# A nanobody against an arachnid CDGSH iron-binding domain

The nanobody covered a patch of loop and helix, bordered by strands, on an arachnid CDGSH-type iron-binding zinc finger protein. All effects on binding described here, like the structures, were calculated rather than measured.

Target sequence: MPGNQEIYLNYLPWATTAIAVGYAIYMTLKTSSEEKKNDKINTKIDLQNSKVVTTCDIEDVGTKSVYCRCWKSSTFPKCDGSHNKHNEETGDNVGPLIIQKK

Starting nanobody: QVQLQESGGGLVQPGGSLRLSCAASGRTDGILFMSWFRQAPGKEREFVAVANWDDDSTFYADSVQGRFTVSRDDAKNTVYLQMNSLKPEDTAVYYCAIERYTDDYYVPAYWGQGTQVTVSA

Structure prediction before any mutation:
């Protein structure tokens, strides 16, 4: 019966629509998850404290000191180069703060 | 201009060890970091390890922590990567990169050409 073969043709628009809707839902959920997932800057350092505040004495700077701006250094507040991992994983451009005496 | 010479790559069996070297020459004043990255076929480049020239600190990717050790030789401006307990998933081209700060200017990272490490039975 030729009419039965036309059922497939009637379903093609629905199939393509379902794929498009599914992709739109996936993109929406992906975007929402990305926005919700990582608004925190500090994911590692002293998370039990209500606020992380670090003080450094000027005498401890010496001739030059290199400080973390990525919030992932294992030697925080000093930089250990972990911003390189952060940048590679996220496409970010974070570098350290350098304080020096001239 | 800074130049990087990587060496020490090769073929090794699982559980084996290799030691990579990266020697910097030319414009080598003001080294801040020397780092190792790797890229496996069909995968994005990933961070491996970094040696901090300022205070001797080191940092590692989770996937290599405890197996790889980065070290430096200040006299030779050379960074080493000791890779122990190698696994097939460590197979990649390993790249050295250098970051410098001199004359109040951050010098963007310069990359070596890479050395192949293959871990296969």
């Amino acid at each position: 019966m030729p009419g039965n073969q036309e059922i497939y043709l009637n379903y093609l628009p629905w199939a393509t629509t379902a794929i498009a809707v599914g992709y739109a839902i996936y993109m929406t959920l992906k975007t929402s998850s990305e926005e919700k997932k990582n608004d925190k800057i500090n994911t590692k350092i002293d998370l039990q404290n209500s606020k992380v505040v670090t003080t450094c004495d000027i005498e401890d700077v010496g001739t030059k000191s290199v400080y973390c701006r990525c919030w992932k250094s294992s030697t925080f507040p000093k930089c250990d180069g972990s911003h390189n991992k952060h940048n590679e994983e996220t496409g970010d451009n974070v570098g350290p703060l350098i304080i020096q005496k001239k | 201009q800074v130049q990087l010479q990587e060496s020490g790559g090769g073929l090794v069996q699982p559980g084996g060890s290799l030691r990579l070297s990266c020697a910097a020459s030319g414009r080598t004043d003001g080294i801040l970091f020397m780092s190792w990255f790797r890229q496996a076929p069909g995968k994005e480049r990933e961070f491996v390890a970094v040696a901090n020239w300022d205070d001797d600190s080191t940092f590692y990717a989770d996937s290599v922590q405890g197996r790889f050790t980065v070290s430096r030789d200040d006299a030779k401006n050379t960074v080493y990567l000791q890779m122990n307990s190698l696994k097939p998933e460590d197979t990649a081209v390993y790249y050295c990169a250098i970051e410098r700060y001199t004359d109040d200017y951050y010098v963007p990272a310069y990359w070596g050409q890479g050395t192949q490490v293959t871990v296969s039975a």

Numbering runs sequentially along each chain, without an antibody scheme. The target's loop at Cys79 to Gly81 led into a helix bearing Ser82, His83, Asn84, Lys85 and Glu88, while the strands presented Lys64, Val66, Ile98 and Gln100. Each mutant was built on the best design so far, the incumbent, and compared with it.

## V50L and D55N

Predicted binding was reduced by V50L and D55N in CDR2. The binder's Val50 had rested against target Gly81, while its Asp55 only grazed target Lys78 and Cys79. The mutant could not be placed reliably. Leucine may have been too long for a close approach to glycine, though the two changes could not be separated.

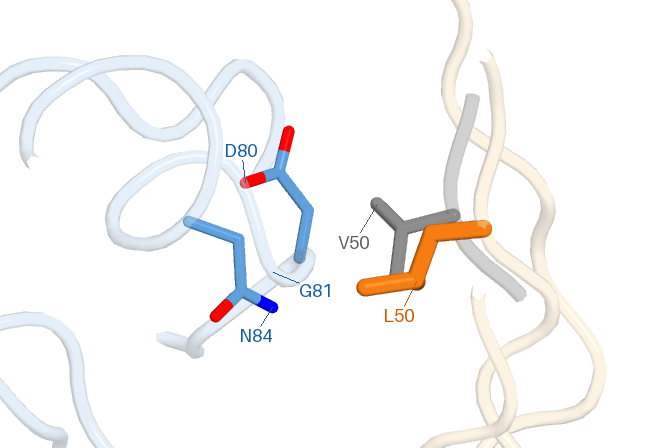
V50L beside target Asp80, Gly81 and Asn84, with the old side chain gray, the new one orange and target residues blue. The close-ups each come from a single predicted structure, whose polar contacts are dashed; only those that persist from model to model count as bonds in the text.

## F33L, N52D and F59M

Together, F33L, N52D and F59M brought a large predicted loss. The binder's Phe33, in CDR1, had covered target Cys79, Gly81 and His83. In CDR2, Asn52 had hydrogen-bonded to the target's Cys79 backbone, and Phe59 had lain against target Asp80, Ser82 and Lys85. No dependable pose emerged, perhaps because aliphatic chains replaced those flat rings poorly.

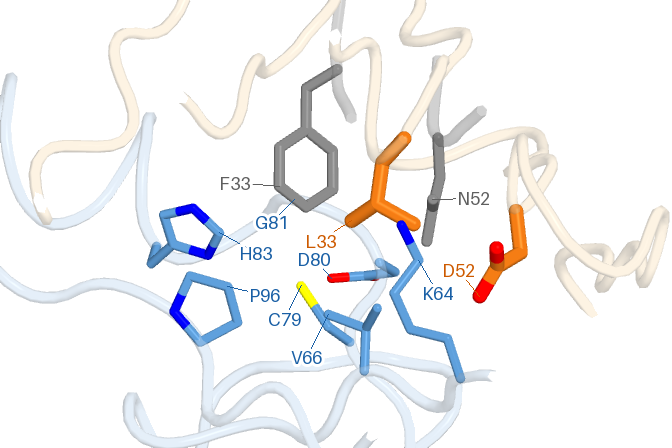
F33L and N52D near target Lys64, Cys79, Gly81 and His83.

## L32R and Y101L

The calculation strongly disfavored L32R in CDR1 with Y101L in CDR3. The binder's Leu32 had brushed target Lys64, Val66 and Ile98, and its Tyr101 had packed against that same isoleucine. The mutant's position was uncertain. Arginine beside a lysine and two hydrophobic residues was a plausible liability.

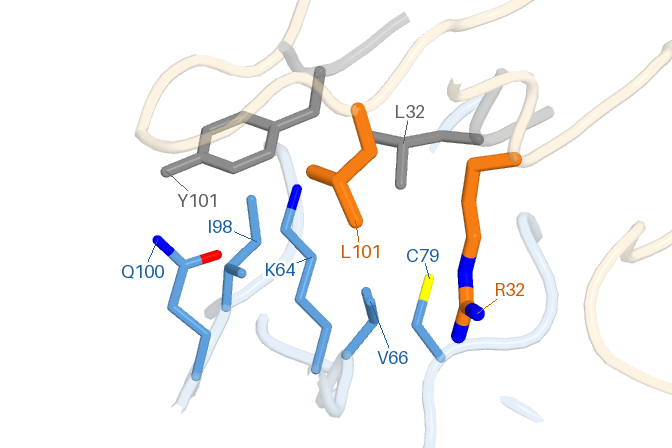
Y101L and L32R near target Lys64, Val66, Ile98 and Gln100.

## D54Q and T58K

The CDR2 pair D54Q and T58K was computed to be favorable and became the incumbent. The binder's Gln54 still leaned on target Val66 but lacked the aspartate's salt bridge to target Lys64. Its Lys58, like the threonine, hardly reached target Asp80. Elsewhere, binder Phe33 gained packing on Asp80, and binder Glu99 a hydrogen bond to target His83. Better seating on the loop and helix may have outweighed the lost charge pair.

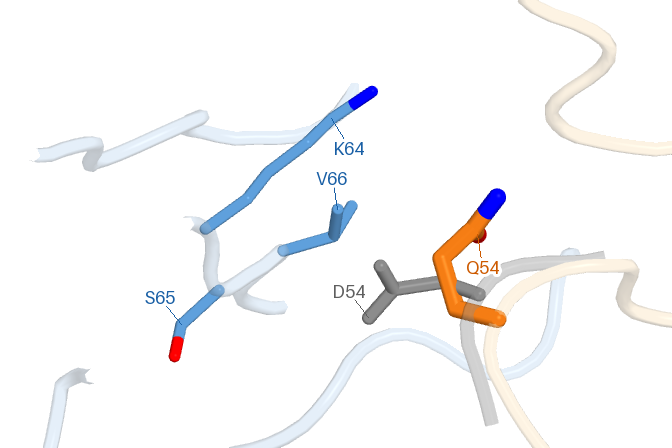
D54Q beside target Lys64, Ser65 and Val66.

## F33S and D104Y

F33S with D104Y was predicted to be very damaging. Serine removed the binder's ring from the target's Cys79 to Gly81 loop and His83. In CDR3, tyrosine replaced an aspartate that had hydrogen-bonded to target Gln100 and paired with target Lys102. No convincing pose remained, and either loss could have contributed.

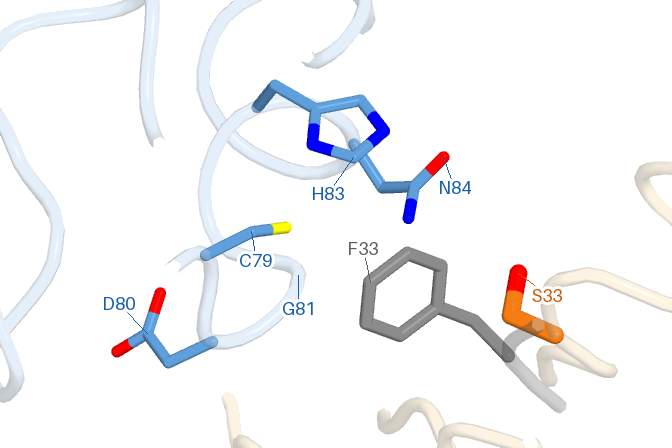
F33S against target Cys79, Asp80, Gly81, His83 and Asn84.

## Y101E and Y106H

Y101E and Y106H, both in CDR3, gave a predicted gain and were carried forward. The binder's Glu101 kept the tyrosine's packing on target Ile98, and added a salt bridge to target Lys64 and a hydrogen bond to target Gln100. Meanwhile, binder Asp104 let go of target Gln100 and Lys102. Neither residue at binder position 106 engaged the target steadily. Glutamate probably suited this site because its methylenes could meet the isoleucine while its tip reached polar neighbors.

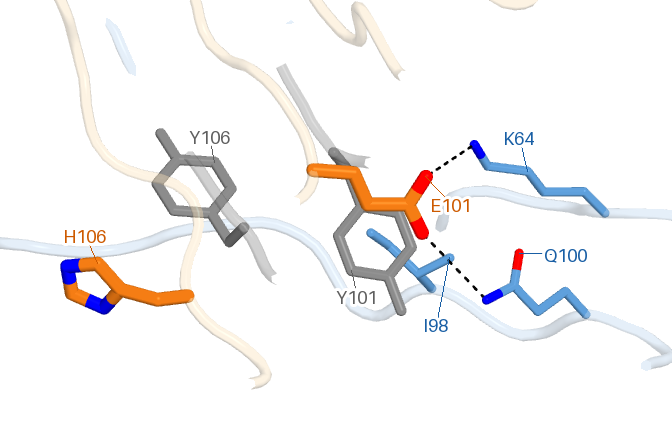
Y101E and Y106H with target Lys64, Ile98 and Gln100.

## Q54D, K58T and E101L

Q54D, K58T and E101L were computed to be strongly unfavorable. The restored binder Asp54 paired with target Lys64 again but gave up the packing on target Val66, and position 58 stayed out of steady contact. Binder Leu101 retained target Ile98 while losing the glutamate's bonds to Lys64 and Gln100. This exchange of contacts did not readily explain so large a loss.

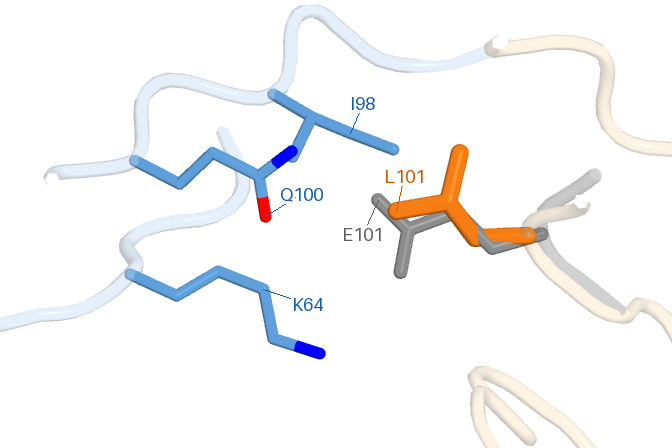
E101L beside target Lys64, Ile98 and Gln100.

## L32I and F33I

Predicted binding fell sharply with L32I and F33I. The binder's Leu32 had only skirted target Lys64 and Ile98, whereas its Phe33 had spanned the target's loop and His83. The mutant found no reliable pose. Isoleucine preserved hydrophobicity, but its branched shape presumably could not reproduce the ring's broad face.

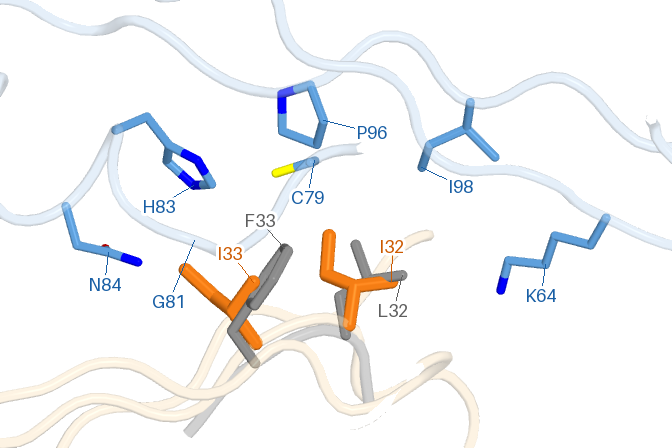
F33I and L32I near target Cys79, Gly81, His83 and Ile98, with the mutant laid onto the earlier design's pose.

## F33Y and S57T

A large predicted loss followed F33Y and S57T. Tyrosine added just a hydroxyl to the binder's Phe33, and threonine a methyl to its Ser57, which had lightly touched target Thr75, Cys79 and Asp80. Even so, the complex could not be modelled with confidence. The target's loop may have left little room for one addition or the other.

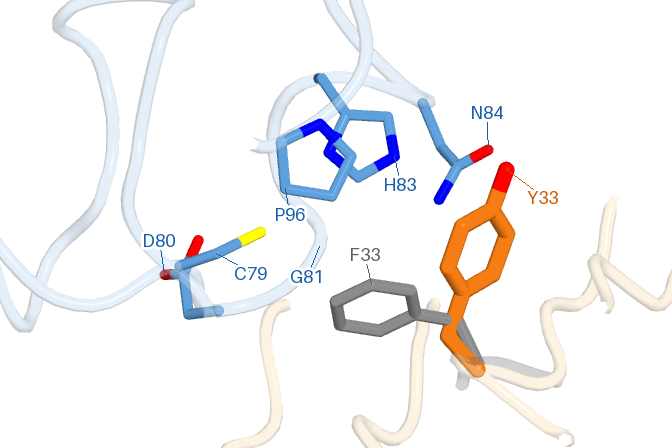
F33Y near target Cys79, Gly81, His83 and Pro96, with the mutant superposed on the earlier design's pose.

## L32G, S35N and E99M

L32G, S35N and E99M were heavily disfavored by the calculation, and the pose was left unresolved. The binder's Leu32 and Ser35 had made only glancing contacts, the latter with target Asn84. Its Glu99, in CDR3, had hydrogen-bonded to target His83 and Asn84. Methionine was unlikely to replace those bonds, although glycine might also have loosened CDR1.

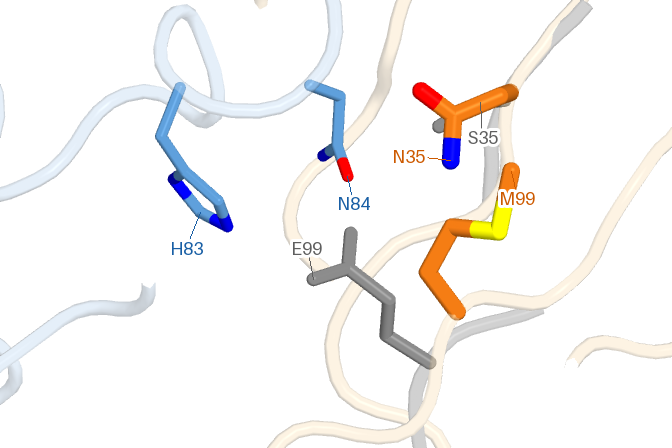
E99M and S35N beside target His83 and Asn84.

## F33L and K58G

The combination of F33L and K58G was predicted to be severely damaging. The binder's Lys58 had no lasting target contact, so the likelier cause was removal of its Phe33 ring from the target's loop and His83. With no trustworthy pose, an effect of glycine on the CDR2 backbone could not be excluded.

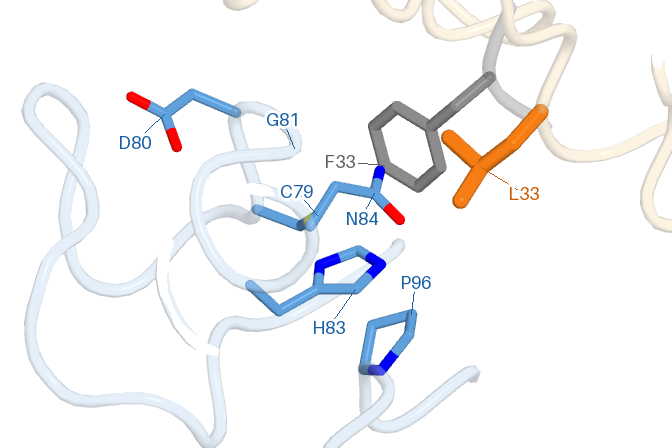
F33L against target Cys79, Asp80, Gly81 and His83.

## V50Y and E101M

With V50Y and E101M, predicted binding was greatly reduced. Tyrosine brought a bulky ring to where the binder's valine had met target Gly81, and methionine removed the carboxylate that had engaged target Lys64 and Gln100. The mutant lacked a credible pose, and crowding against the loop was one possible reason.

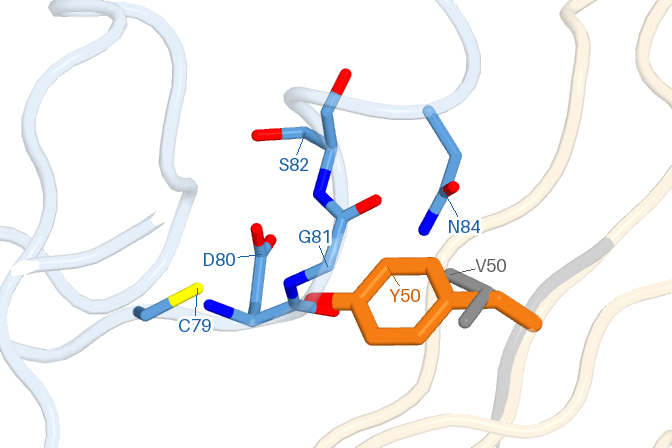
V50Y near target Asp80, Gly81 and Ser82, with the mutant overlaid on the earlier design's pose.

## L32F, F33Y and S57R

The calculation found L32F, F33Y and S57R highly unfavorable. All three enlarged binder side chains, at position 32 near target Lys64 and Ile98, and at 33 and 57 beside the target's Cys79 loop. No well-defined complex resulted. Excess bulk was a reasonable suspicion, but no single change could be blamed.

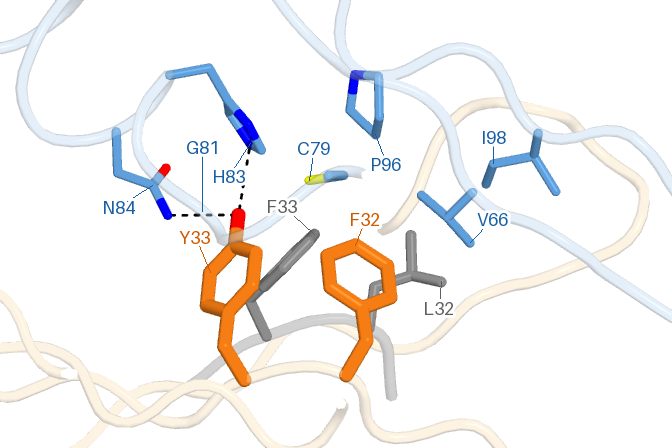
F33Y and L32F near target Val66, Cys79, His83 and Ile98.

## V50Y and E99K

V50Y with E99K produced a steep predicted loss and no secure pose. Tyrosine again replaced the binder's compact valine opposite target Gly81. Lysine reversed the charge at binder position 99 and could not accept hydrogen bonds, which probably made it a poor partner for target His83 and Asn84.

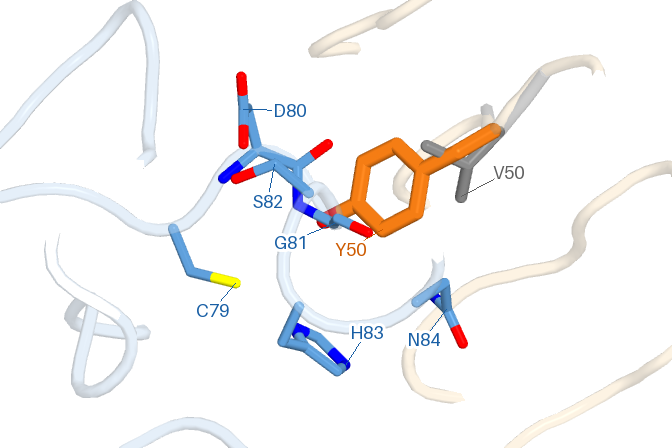
V50Y near target Gly81, His83 and Asn84, with the mutant placed on the earlier design's pose.

## N52S, E101L and A109Q

Predicted binding was improved by N52S, E101L and A109Q, and this mutant became the incumbent. The binder's Ser52 lost the asparagine's hydrogen bond to the target's Cys79 backbone, and its Leu101 kept only the packing on target Ile98. In return, Gln109 in CDR3 hydrogen-bonded to target Asn84, where alanine had made no steady contact, and binder Ser57 settled against target Asp80. These additions may have repaid the losses. Leucine at 101 had appeared in two poor mutants, so its accompanying changes evidently mattered.

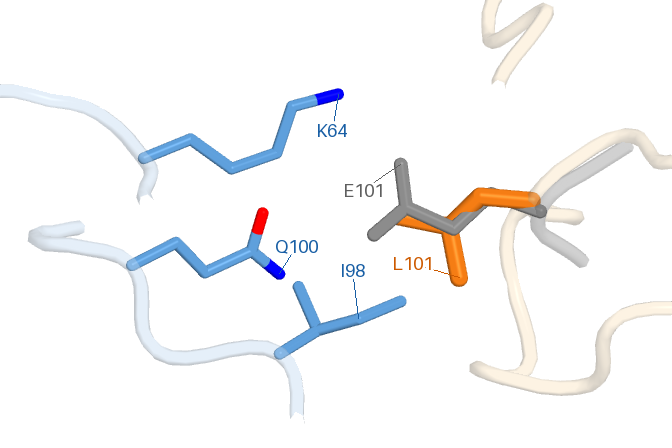
E101L with target Lys64, Ile98 and Gln100.

## V50L and E99S

V50L and E99S were computed to be very unfavorable. The binder adopted a different pose, with its Leu50 against target Thr75 and Asp80 instead of Gly81. Its Ser99 merely grazed Gly81, without the glutamate's hydrogen bonds to target His83 and Asn84. Added bulk at 50 and shorter reach at 99 may both have displaced it.

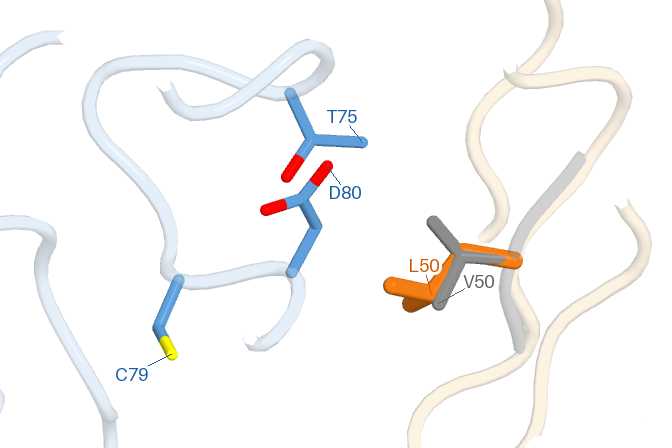
V50L near target Thr75, Cys79 and Asp80, with the old binder laid onto the new pose.

## What this target wants from a binder

The best design carried N52S, D54Q, T58K, Y101L, Y106H and A109Q relative to the start. Its predicted binding was greatly improved, though the modelled interface earned only moderate confidence.

Final nanobody: QVQLQESGGGLVQPGGSLRLSCAASGRTDGILFMSWFRQAPGKEREFVAVASWQDDSKFYADSVQGRFTVSRDDAKNTVYLQMNSLKPEDTAVYYCAIERLTDDYHVPQYWGQGTQVTVSA

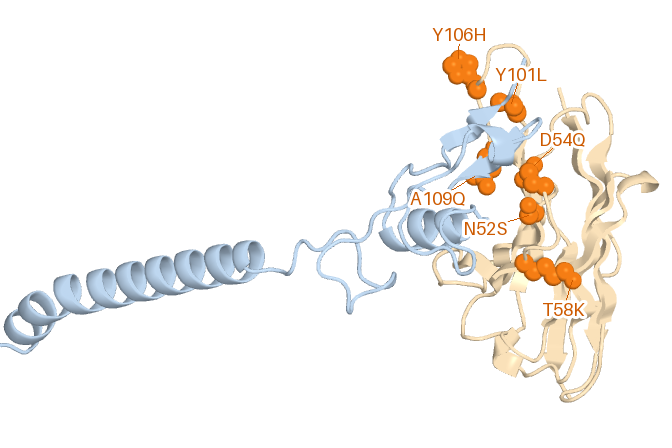
The whole final complex, with the target pale blue, the binder pale orange and side chains that differ from the start as orange spheres.

The predictions favored a close fit to the target's loop and helix: binder Phe33 across Cys79 to Gly81 and His83, a compact Val50 against Gly81, and a small Ser57 at Asp80. Target His83 and Asn84 suited long hydrogen-bonding partners, with binder Glu99 reaching both and Gln109 reaching Asn84. Binder Phe59 covered target Asp80, Ser82 and Lys85. From the framework, Phe47 lay on target Asn84 and Lys85, while Phe37 and the salt-bridging Arg45 met target Glu88. These framework positions were never varied.

The strand side appeared more forgiving. Binder Gln54 packed on target Val66, Tyr105 hydrogen-bonded to target Lys102, and position 101 covered target Ile98 with tyrosine, glutamate or leucine. Salt bridges to target Lys64 and Lys102 were dispensable in the models.

The calculations argued against replacing binder Phe33, even with tyrosine, enlarging Val50, or removing the carboxylate at 99. Every mutant that altered Leu32 also fared badly. Because changes always came in groups, these cautions rest on recurring patterns rather than isolated tests.